# Substitutions in a nanobody against an archaeal HNH domain-containing protein

Target, an HNH domain-containing protein from an archaeon: MTLKQSTTQIVNSMIDEYGFLFCQYCNRSDGPLSPPHHIIFKSERPGHPELHNVRNLILLCFECHDKFHGKIKGFTKHGMRKELIVERNLNKLFGD

Starting nanobody, numbered sequentially along the chain: QVQLVESGGGSVQAGGSLRLSCAASGRTSSIYATAWFRQAPGKERENVAVIDSEDAWTYYAESVKGRFTISRDNAKNTVYLQMNSLKPEDTAVYYCAAAEHISTNFLRPESWDYWGQGTQVTVSS

Predicted starting complex, target first:
Amino acid sequence: MTLKQSTTQIVNSMIDEYGFLFCQYCNRSDGPLSPPHHIIFKSERPGHPELHNVRNLILLCFECHDKFHGKIKGFTKHGMRKELIVERNLNKLFGD
Amino acid sequence: QVQLVESGGGSVQAGGSLRLSCAASGRTSSIYATAWFRQAPGKERENVAVIDSEDAWTYYAESVKGRFTISRDNAKNTVYLQMNSLKPEDTAVYYCAAAEHISTNFLRPESWDYWGQGTQVTVSS
């Protein structure tokens, strides 16, 4: 699937199932959201067929987006990302 | 501030097509998403379609899926609504709306920061 198809599927599936969007890390629904984000980056797997898989995309609130990129005191960019890679079994998805 | 101006409304026979335009001006770099809403007489304003500012995803109300297409031209700061296979129940005033953030409740008109004045679409049987 293309990035646009996968991102559209995430947004539309949440609206269809729940009637609203929420942060897929902290579950908040009371604030604005940042655009969907890759967990395993394009630079790490250039051209990989699973790069745009919905399992490798996550919708985050701005606070969790900042945590993901290591911009929040007490969080590193590797801690949250490692958690997501394990939780979503992304290494197996990518054939690692 | 952001200003939105709709154009392209008019009258058409059922089965016909119209293309609406929403031209944005002012501080357009702050826009995160743009939507079309519509309001028929005696009804509440309802979401028709949404597009994010980077064309990364879209949303369509069920009643228009497969018939309407939202798109954007960033060079012109303009969002379009291509309306095909029009039905009399599509008759409404169509409003363009923009928001500075993706709201969790983007189907609600209250989640949108800026609004155009609206353009009338009339579909006759």
């Amino acid at each position: 699937m293309t990035l646009k198809q996968s991102t559209t599927q995430i947004v539309n599936s949440m609206i269809d199932e729940y009637g609203f969007l929420f942060c897929q890390y902290c579950n908040r629904s009371d604030g604005p959201l940042s655009p969907p984000h890759h967990i395993i980056f394009k630079s790490e797997r250039p051209g990989h067929p699973e790069l745009h898989n919905v399992r490798n995309l996550i919708l985050l609130c701005f606070e969790c987006h900042d945590k993901f990129h290591g911009k929040i005191k007490g969080f590193t960019k590797h801690g949250m990302r490692k958690e997501l890679i394990v939780e979503r079994n992304l290494n197996k998805l990518f054939g690692d | 501030q952001v200003q939105l101006v709709e154009s392209g409304g008019g009258s058409v026979q059922a089965g016909g097509s119209l293309r609406l335009s929403c031209a944005a001006s002012g501080r357009t770099s702050s826009i995160y998403a743009t939507a079309w809403f519509r309001q028929a007489p005696g009804k509440e304003r309802e979401n028709v379609a949404v597009i994010d500012s980077e064309d990364a995803w879209t949303y369509y109300a069920e009643s228009v899926k497969g018939r309407f297409t939202i798109s954007r031209d960033n060079a012109k700061n303009t969002v379009y609504l291509q309306m095909n296979s029009l039905k009399p129940e599509d008759t409404a005033v169509y409003y363009c709306a923009a928001a500075e953030h993706i709201s969790t409740n983007f189907l609600r008109p209250e989640s949108w920061d800026y609004w155009g004045q609206g353009t009338q679409v009339t579909v006759s049987s």

All structures and effects on binding described here are computer predictions, not measurements.

## Round 1: Y59Q

Will Y59Q, in CDR2, let the binder engage the target more strongly in the model?

No, about as strongly. The binder's Tyr59 rests against target Ile15, while Gln59 reaches Val11 and Asn12 as well. Elsewhere, binder Thr104 gains a hydrogen bond to the backbone of target Asp30. Binder Lys65 forms a salt bridge with target Asp16, but binder Glu62 brings a like charge near that same aspartate, so gains and costs may cancel. The starting design remains the parent, the best design so far, on which the next round builds.

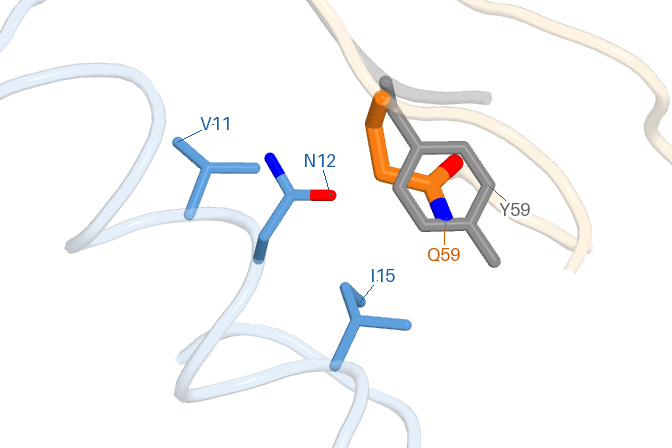
Y59Q, with the old side chain in gray, the new one in orange, and target Val11, Asn12 and Ile15 in blue. Only one of the repeated predictions is pictured each time, with dashes for its possible hydrogen bonds; the text follows the consensus of the predictions, so the two can differ.

## Round 2: W57Y and I102K

Is predicted binding impaired by W57Y in CDR2 together with I102K in CDR3?

Yes, it is impaired. In the parent, Trp57 lies against Thr7, Thr8 and Val11 on a target helix, and Ile102 pairs its backbone with that of target Leu33. The variant cannot be placed reliably on the target, so its contacts are unknown. Either the new hydroxyl or the new charge could be responsible, and neither substitution is kept.

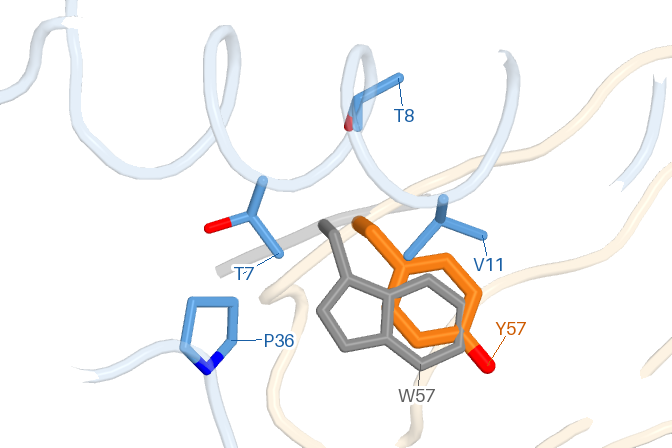
W57Y beside target Thr7, Thr8, Val11 and Pro36.

## Round 3: W57F

In what direction, if any, would W57F move predicted binding to the target?

Upward. The binder's Phe57 covers the same target residues as the tryptophan: Thr7, Thr8 and Val11. A smaller, wholly nonpolar ring may sit more comfortably on their methyl groups. In CDR3, binder Thr104 also gains hydrogen bonds to the target backbone at Asp30 and Gly31, which suggests that the whole binder settles a little differently. W57F is carried forward.

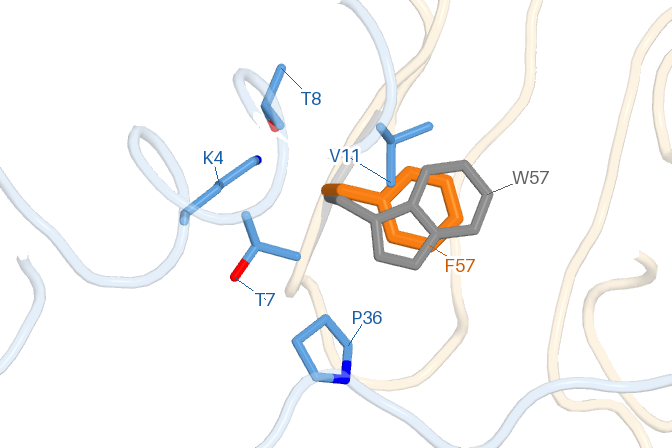
W57F with target Lys4, Thr7, Thr8, Val11 and Pro36.

## Round 4: T104Y

Quick question: does T104Y, in CDR3, make the modelled binder bind better?

No, it is predicted to bind far worse. The parent's Thr104 nestles among target Leu21, Ser29 and Leu33. Its backbone pairs with target Leu21 and Gly31, while its hydroxyl bonds to the backbone of Ser29, Asp30 and Gly31. With tyrosine, no dependable binding arrangement emerges. The ring is probably too large for this niche and would carry its hydroxyl well past those partners. Thr104 stays.

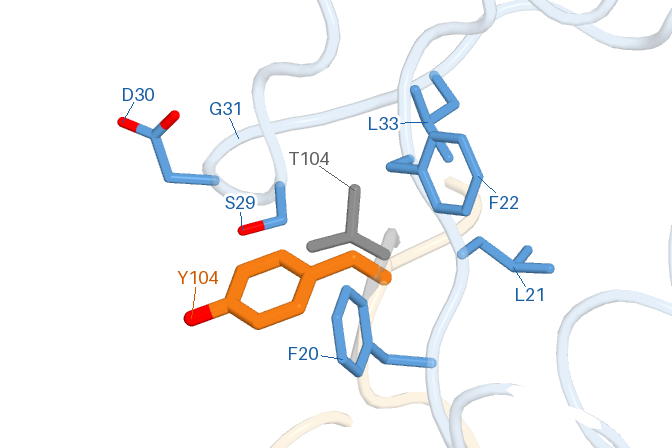
T104Y among target Leu21, Ser29, Asp30, Gly31, Leu33 and their neighbours.

## Round 5: F57I

Is F57I expected to let the binder engage the target more strongly?

No, about as strongly. Binder Ile57 keeps the phenylalanine's contact with target Val11 but trades Thr7 and Thr8 for Pro36. Nearby, the backbone of binder Ala56 gains a hydrogen bond to target Thr7, while that of binder Thr58 loses its bond to target Asn12. Thr58 also takes over from binder Asp55 in leaning on target Lys4. These exchanges seem to balance, implying that a nonpolar side chain can serve here without being aromatic. The parent keeps Phe57.

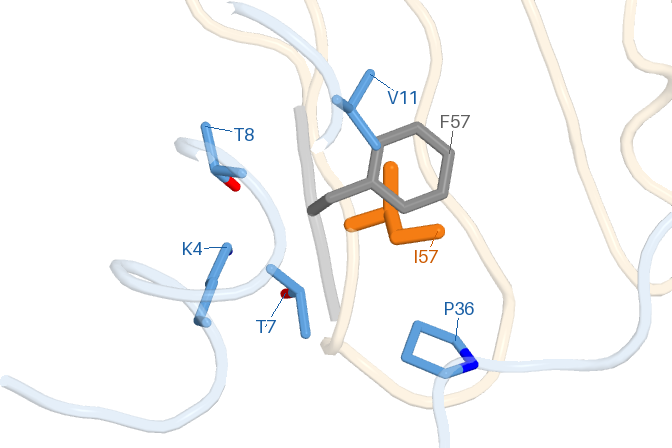
F57I with target Lys4, Thr7, Thr8, Val11 and Pro36.

## Round 6: N105Q

Is computed binding impaired by N105Q, in CDR3?

Not at all; it is enhanced. The binder's Asn105 only grazes target Phe20 and Ser29, whereas Gln105 forms a hydrogen bond to the Ser29 backbone. Both side chains end in an amide, so glutamine's extra methylene probably supplies the reach that asparagine lacks. N105Q joins W57F in the parent.

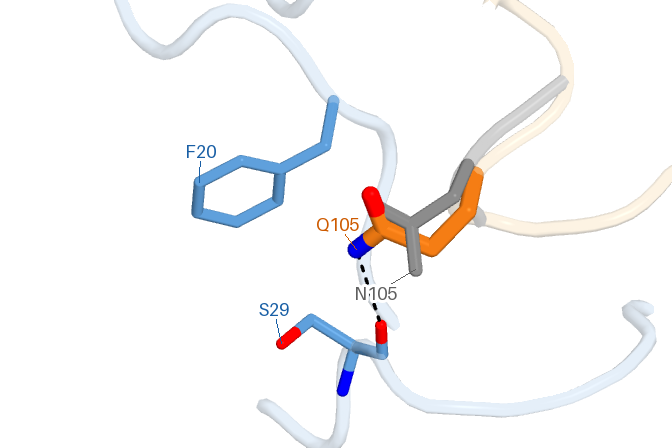
N105Q next to target Phe20 and Ser29.

## Round 7: F57E

In what direction, if any, would F57E move binding in the model?

Downward, and by a lot. The parent's Phe57 covers target Thr7, Thr8 and Val11, but the glutamate variant finds no convincing position on the target. Burying a carboxylate strips away its water, and this uncharged patch probably offers little in return. The substitution is dropped.

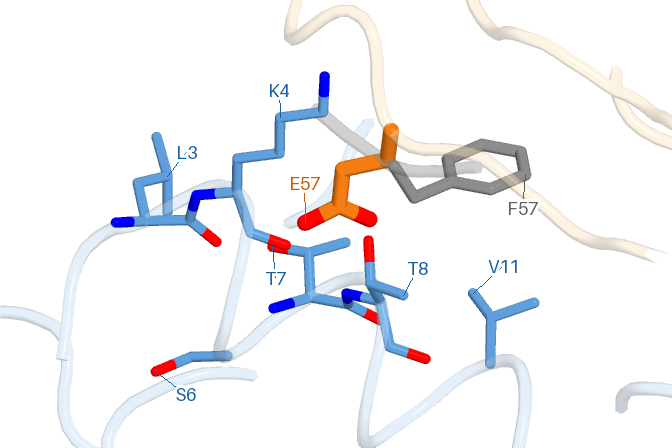
F57E laid onto the parent's pose, near target Lys4, Thr7, Thr8 and Val11.

## Round 8: Y32S and L107I

Do Y32S in CDR1 and L107I in CDR3 together improve predicted binding?

No, it becomes far worse. Binder Tyr32 lies against target Pro35, while Ser32 makes no lasting contact. Binder position 107 touches target Ile15 as either leucine or isoleucine. A salt bridge appears between binder Lys65 and target Asp16 but does not rescue the design. Aromatic rings pair well with proline, so losing the tyrosine is a plausible cause, though the altered branching at 107 cannot be excluded. Neither substitution is kept.

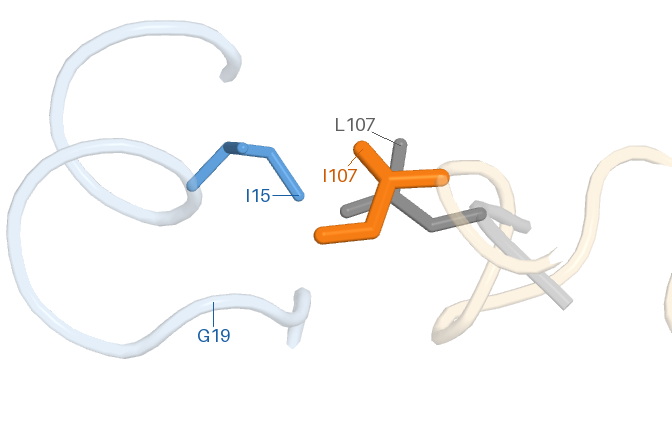
L107I with target Ile15 and Gly19.

## Round 9: D55N and Y59G

Will D55N and Y59G, both in CDR2, let the modelled binder engage the target more strongly?

No, much less strongly. Binder Asn55 still touches target Lys4 but lacks the charge for the salt bridge that Asp55 makes. Binder Gly59 gives up the tyrosine's contact with target Ile15 and merely brushes Asn12, and the backbone of binder Thr58 loses its hydrogen bond to that asparagine. Lost charge pairing, lost packing and a looser backbone could all contribute. The parent is unchanged.

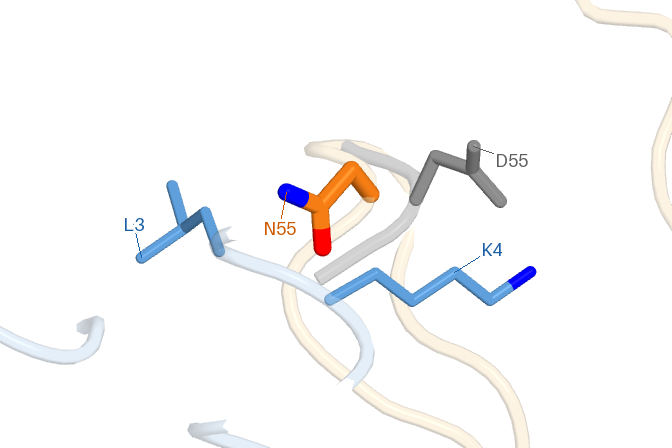
D55N beside target Leu3 and Lys4.

## Round 10: A56V and T104V

Is predicted binding impaired by A56V in CDR2 combined with T104V in CDR3?

Yes, severely. In the parent, Ala56 touches target Pro36 and Thr104 bonds to the target loop from Ser29 to Gly31. The variant's placement is too uncertain to assign contacts. Valine has nearly the shape of threonine but no hydroxyl, so it may leave that loop's backbone without a partner. Added bulk at 56 could also matter, since the two changes arrive together. Both are discarded.

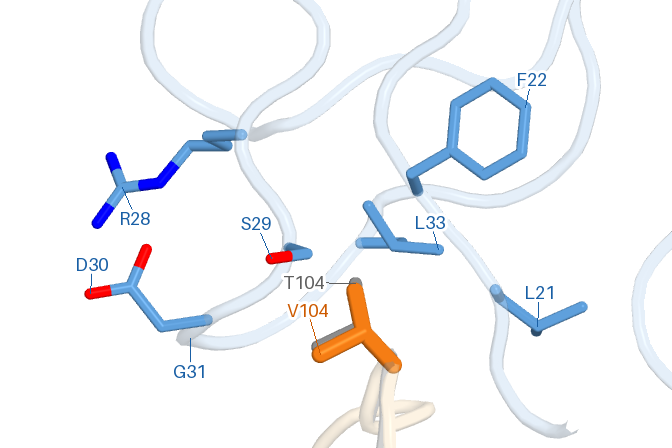
T104V among target Leu21, Ser29, Asp30, Gly31, Leu33 and their neighbours.

## Round 11: Y59P and F106I

Which way, if any, would Y59P in CDR2 and F106I in CDR3 move computed binding?

Sharply downward. Binder Phe106 spans target Val11, Ile15 and Leu21, whereas Ile106 no longer reaches Val11. Binder Pro59 touches Val11 in place of the tyrosine's Ile15, and binder Thr58 loses its backbone hydrogen bond to target Asn12. Proline may distort the strand, and isoleucine may underfill the hydrophobic patch, but their shares cannot be separated. The parent stands.

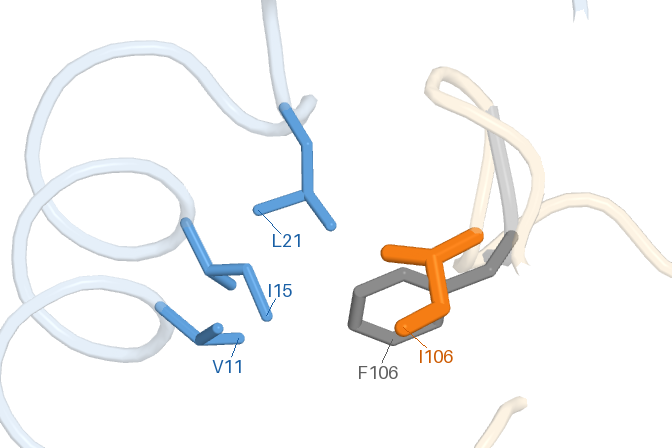
F106I with target Val11, Ile15 and Leu21.

## Round 12: Q105G

Quick question: is Q105G predicted to make the binder bind better?

No, it is predicted to bind far worse. Binder Gln105 bonds to the backbone of target Ser29, while Gly105 has no stable contact with the target. Besides removing that bond, glycine may make CDR3 more flexible between the closely fitted Thr104 and Phe106. Gln105 is retained.

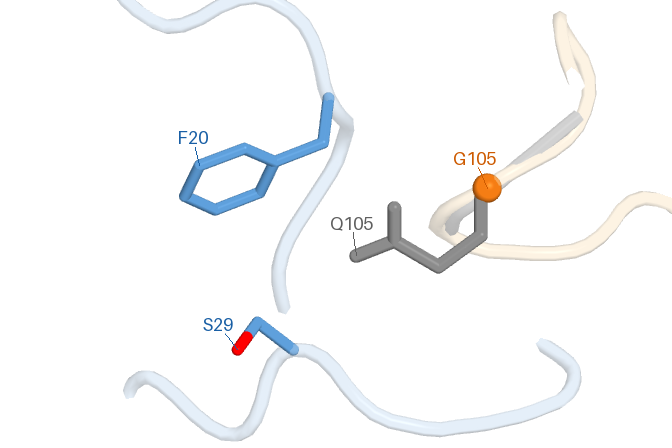
Q105G next to target Phe20 and Ser29.

## Round 13: F57Y

Will F57Y let the binder engage the target more strongly in the prediction?

No, much less strongly. Binder Tyr57 meets target Thr7, Thr8 and Val11 just as Phe57 does, so the contacts do not explain the drop. One possibility is that the added hydroxyl is partly buried without a good partner. That would fit the better showing of phenylalanine and isoleucine and the poor one of glutamate. Phe57 stays.

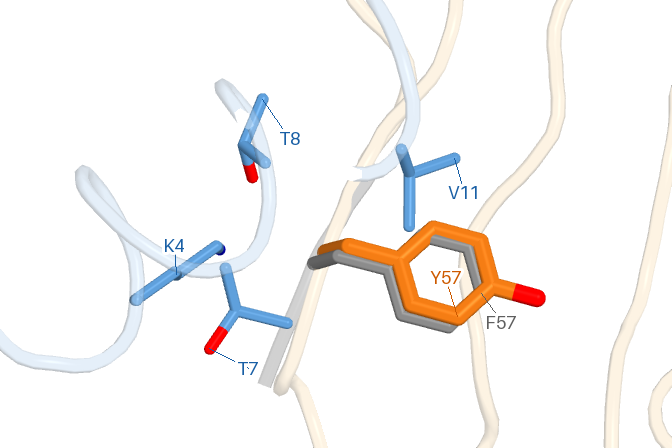
F57Y with target Lys4, Thr7, Thr8 and Val11.

## Round 14: T104G

Is modelled binding impaired by T104G?

Yes, greatly. Of the threonine's contacts, binder Gly104 keeps only the backbone pairing with target Leu21. The side-chain packing and the bonds to target Ser29, Asp30 and Gly31 vanish, and binder Gln105 also lets go of Ser29. Together with the tyrosine and valine variants, this suggests that the site needs both a compact side chain and a hydroxyl. The parent keeps Thr104.

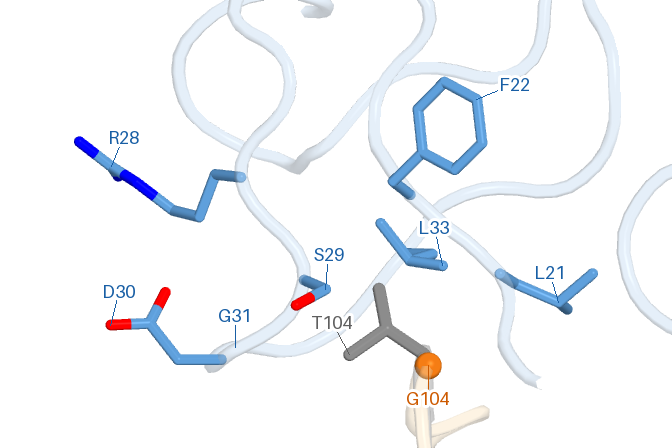
T104G among target Leu21, Ser29, Asp30, Gly31, Leu33 and their neighbours.

## Round 15: F106K

In what direction, if any, would F106K move predicted binding?

Steeply downward. The parent's Phe106 sits on target Val11, Ile15 and Leu21, and with lysine the model yields no trustworthy complex. These hydrocarbon side chains cannot compensate a buried positive charge, which is the likely difficulty, along with the loss of the broad ring. The substitution is not kept.

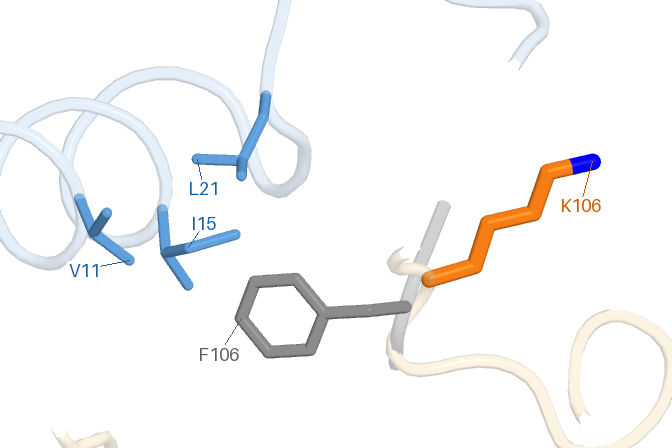
F106K laid onto the parent's pose, with target Val11, Ile15 and Leu21.

## Round 16: A33V and A56L

Do A33V in CDR1 and A56L in CDR2 make the binder bind better in the model?

Yes, predicted binding goes up. Binder Ala56 touches target Pro36, while the longer Leu56 reaches target Leu3 instead. Binder position 33 has no persistent target contact as alanine or valine. The leucine pairing may bury more nonpolar surface, but Val33 could help indirectly by supporting the binder's loops, so the gain belongs to the pair. Both are carried forward.

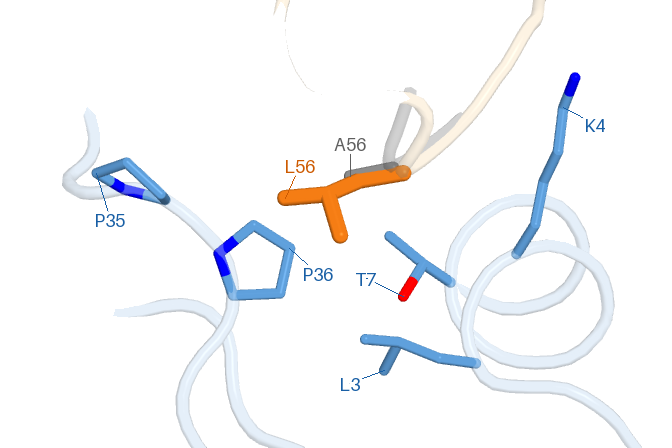
A56L with target Leu3, Lys4, Thr7, Pro35 and Pro36.

## The resulting design

The best design carries A33V, A56L, W57F and N105Q. It is predicted to bind far better than the starting nanobody, and its interface is modelled with confidence.

Final sequence: QVQLVESGGGSVQAGGSLRLSCAASGRTSSIYVTAWFRQAPGKERENVAVIDSEDLFTYYAESVKGRFTISRDNAKNTVYLQMNSLKPEDTAVYYCAAAEHISTQFLRPESWDYWGQGTQVTVSS

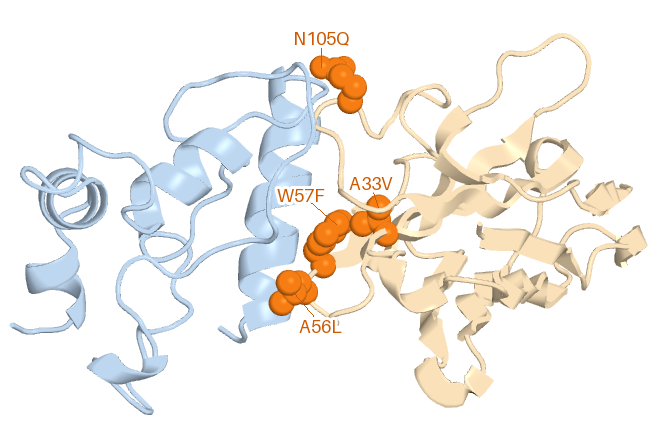
The whole final complex, with the target in pale blue, the binder in pale orange and the side chains that differ from the start as orange spheres.

## What this target wants from a binder

Against the target's loops, the predictions favor a CDR3 that forms hydrogen bonds to exposed backbone. Binder Thr104 is central, with a compact body and a hydroxyl suited to target Ser29, Asp30 and Gly31. Binder Gln105 adds an amide long enough to reach Ser29, and the backbone of binder Ile102 pairs with target Leu33.

Along the target's helix, they favor nonpolar binder side chains: phenylalanine at 106 for target Val11, Ile15 and nearby Leu21, and phenylalanine or isoleucine at 57. Leucine at 56, facing target Leu3, is favored in company with valine at 33.

Around this core, the best design keeps binder Asp55 paired with target Lys4, binder Tyr32 on target Pro35, and binder Tyr59 and Leu107 on target Ile15. Glutamine is tolerated at 59, while the evidence for the others comes only from paired substitutions.

The predictions argue against glutamate or tyrosine at binder position 57, lysine at 106, a bulky ring at 104, and glycine at 104 or 105.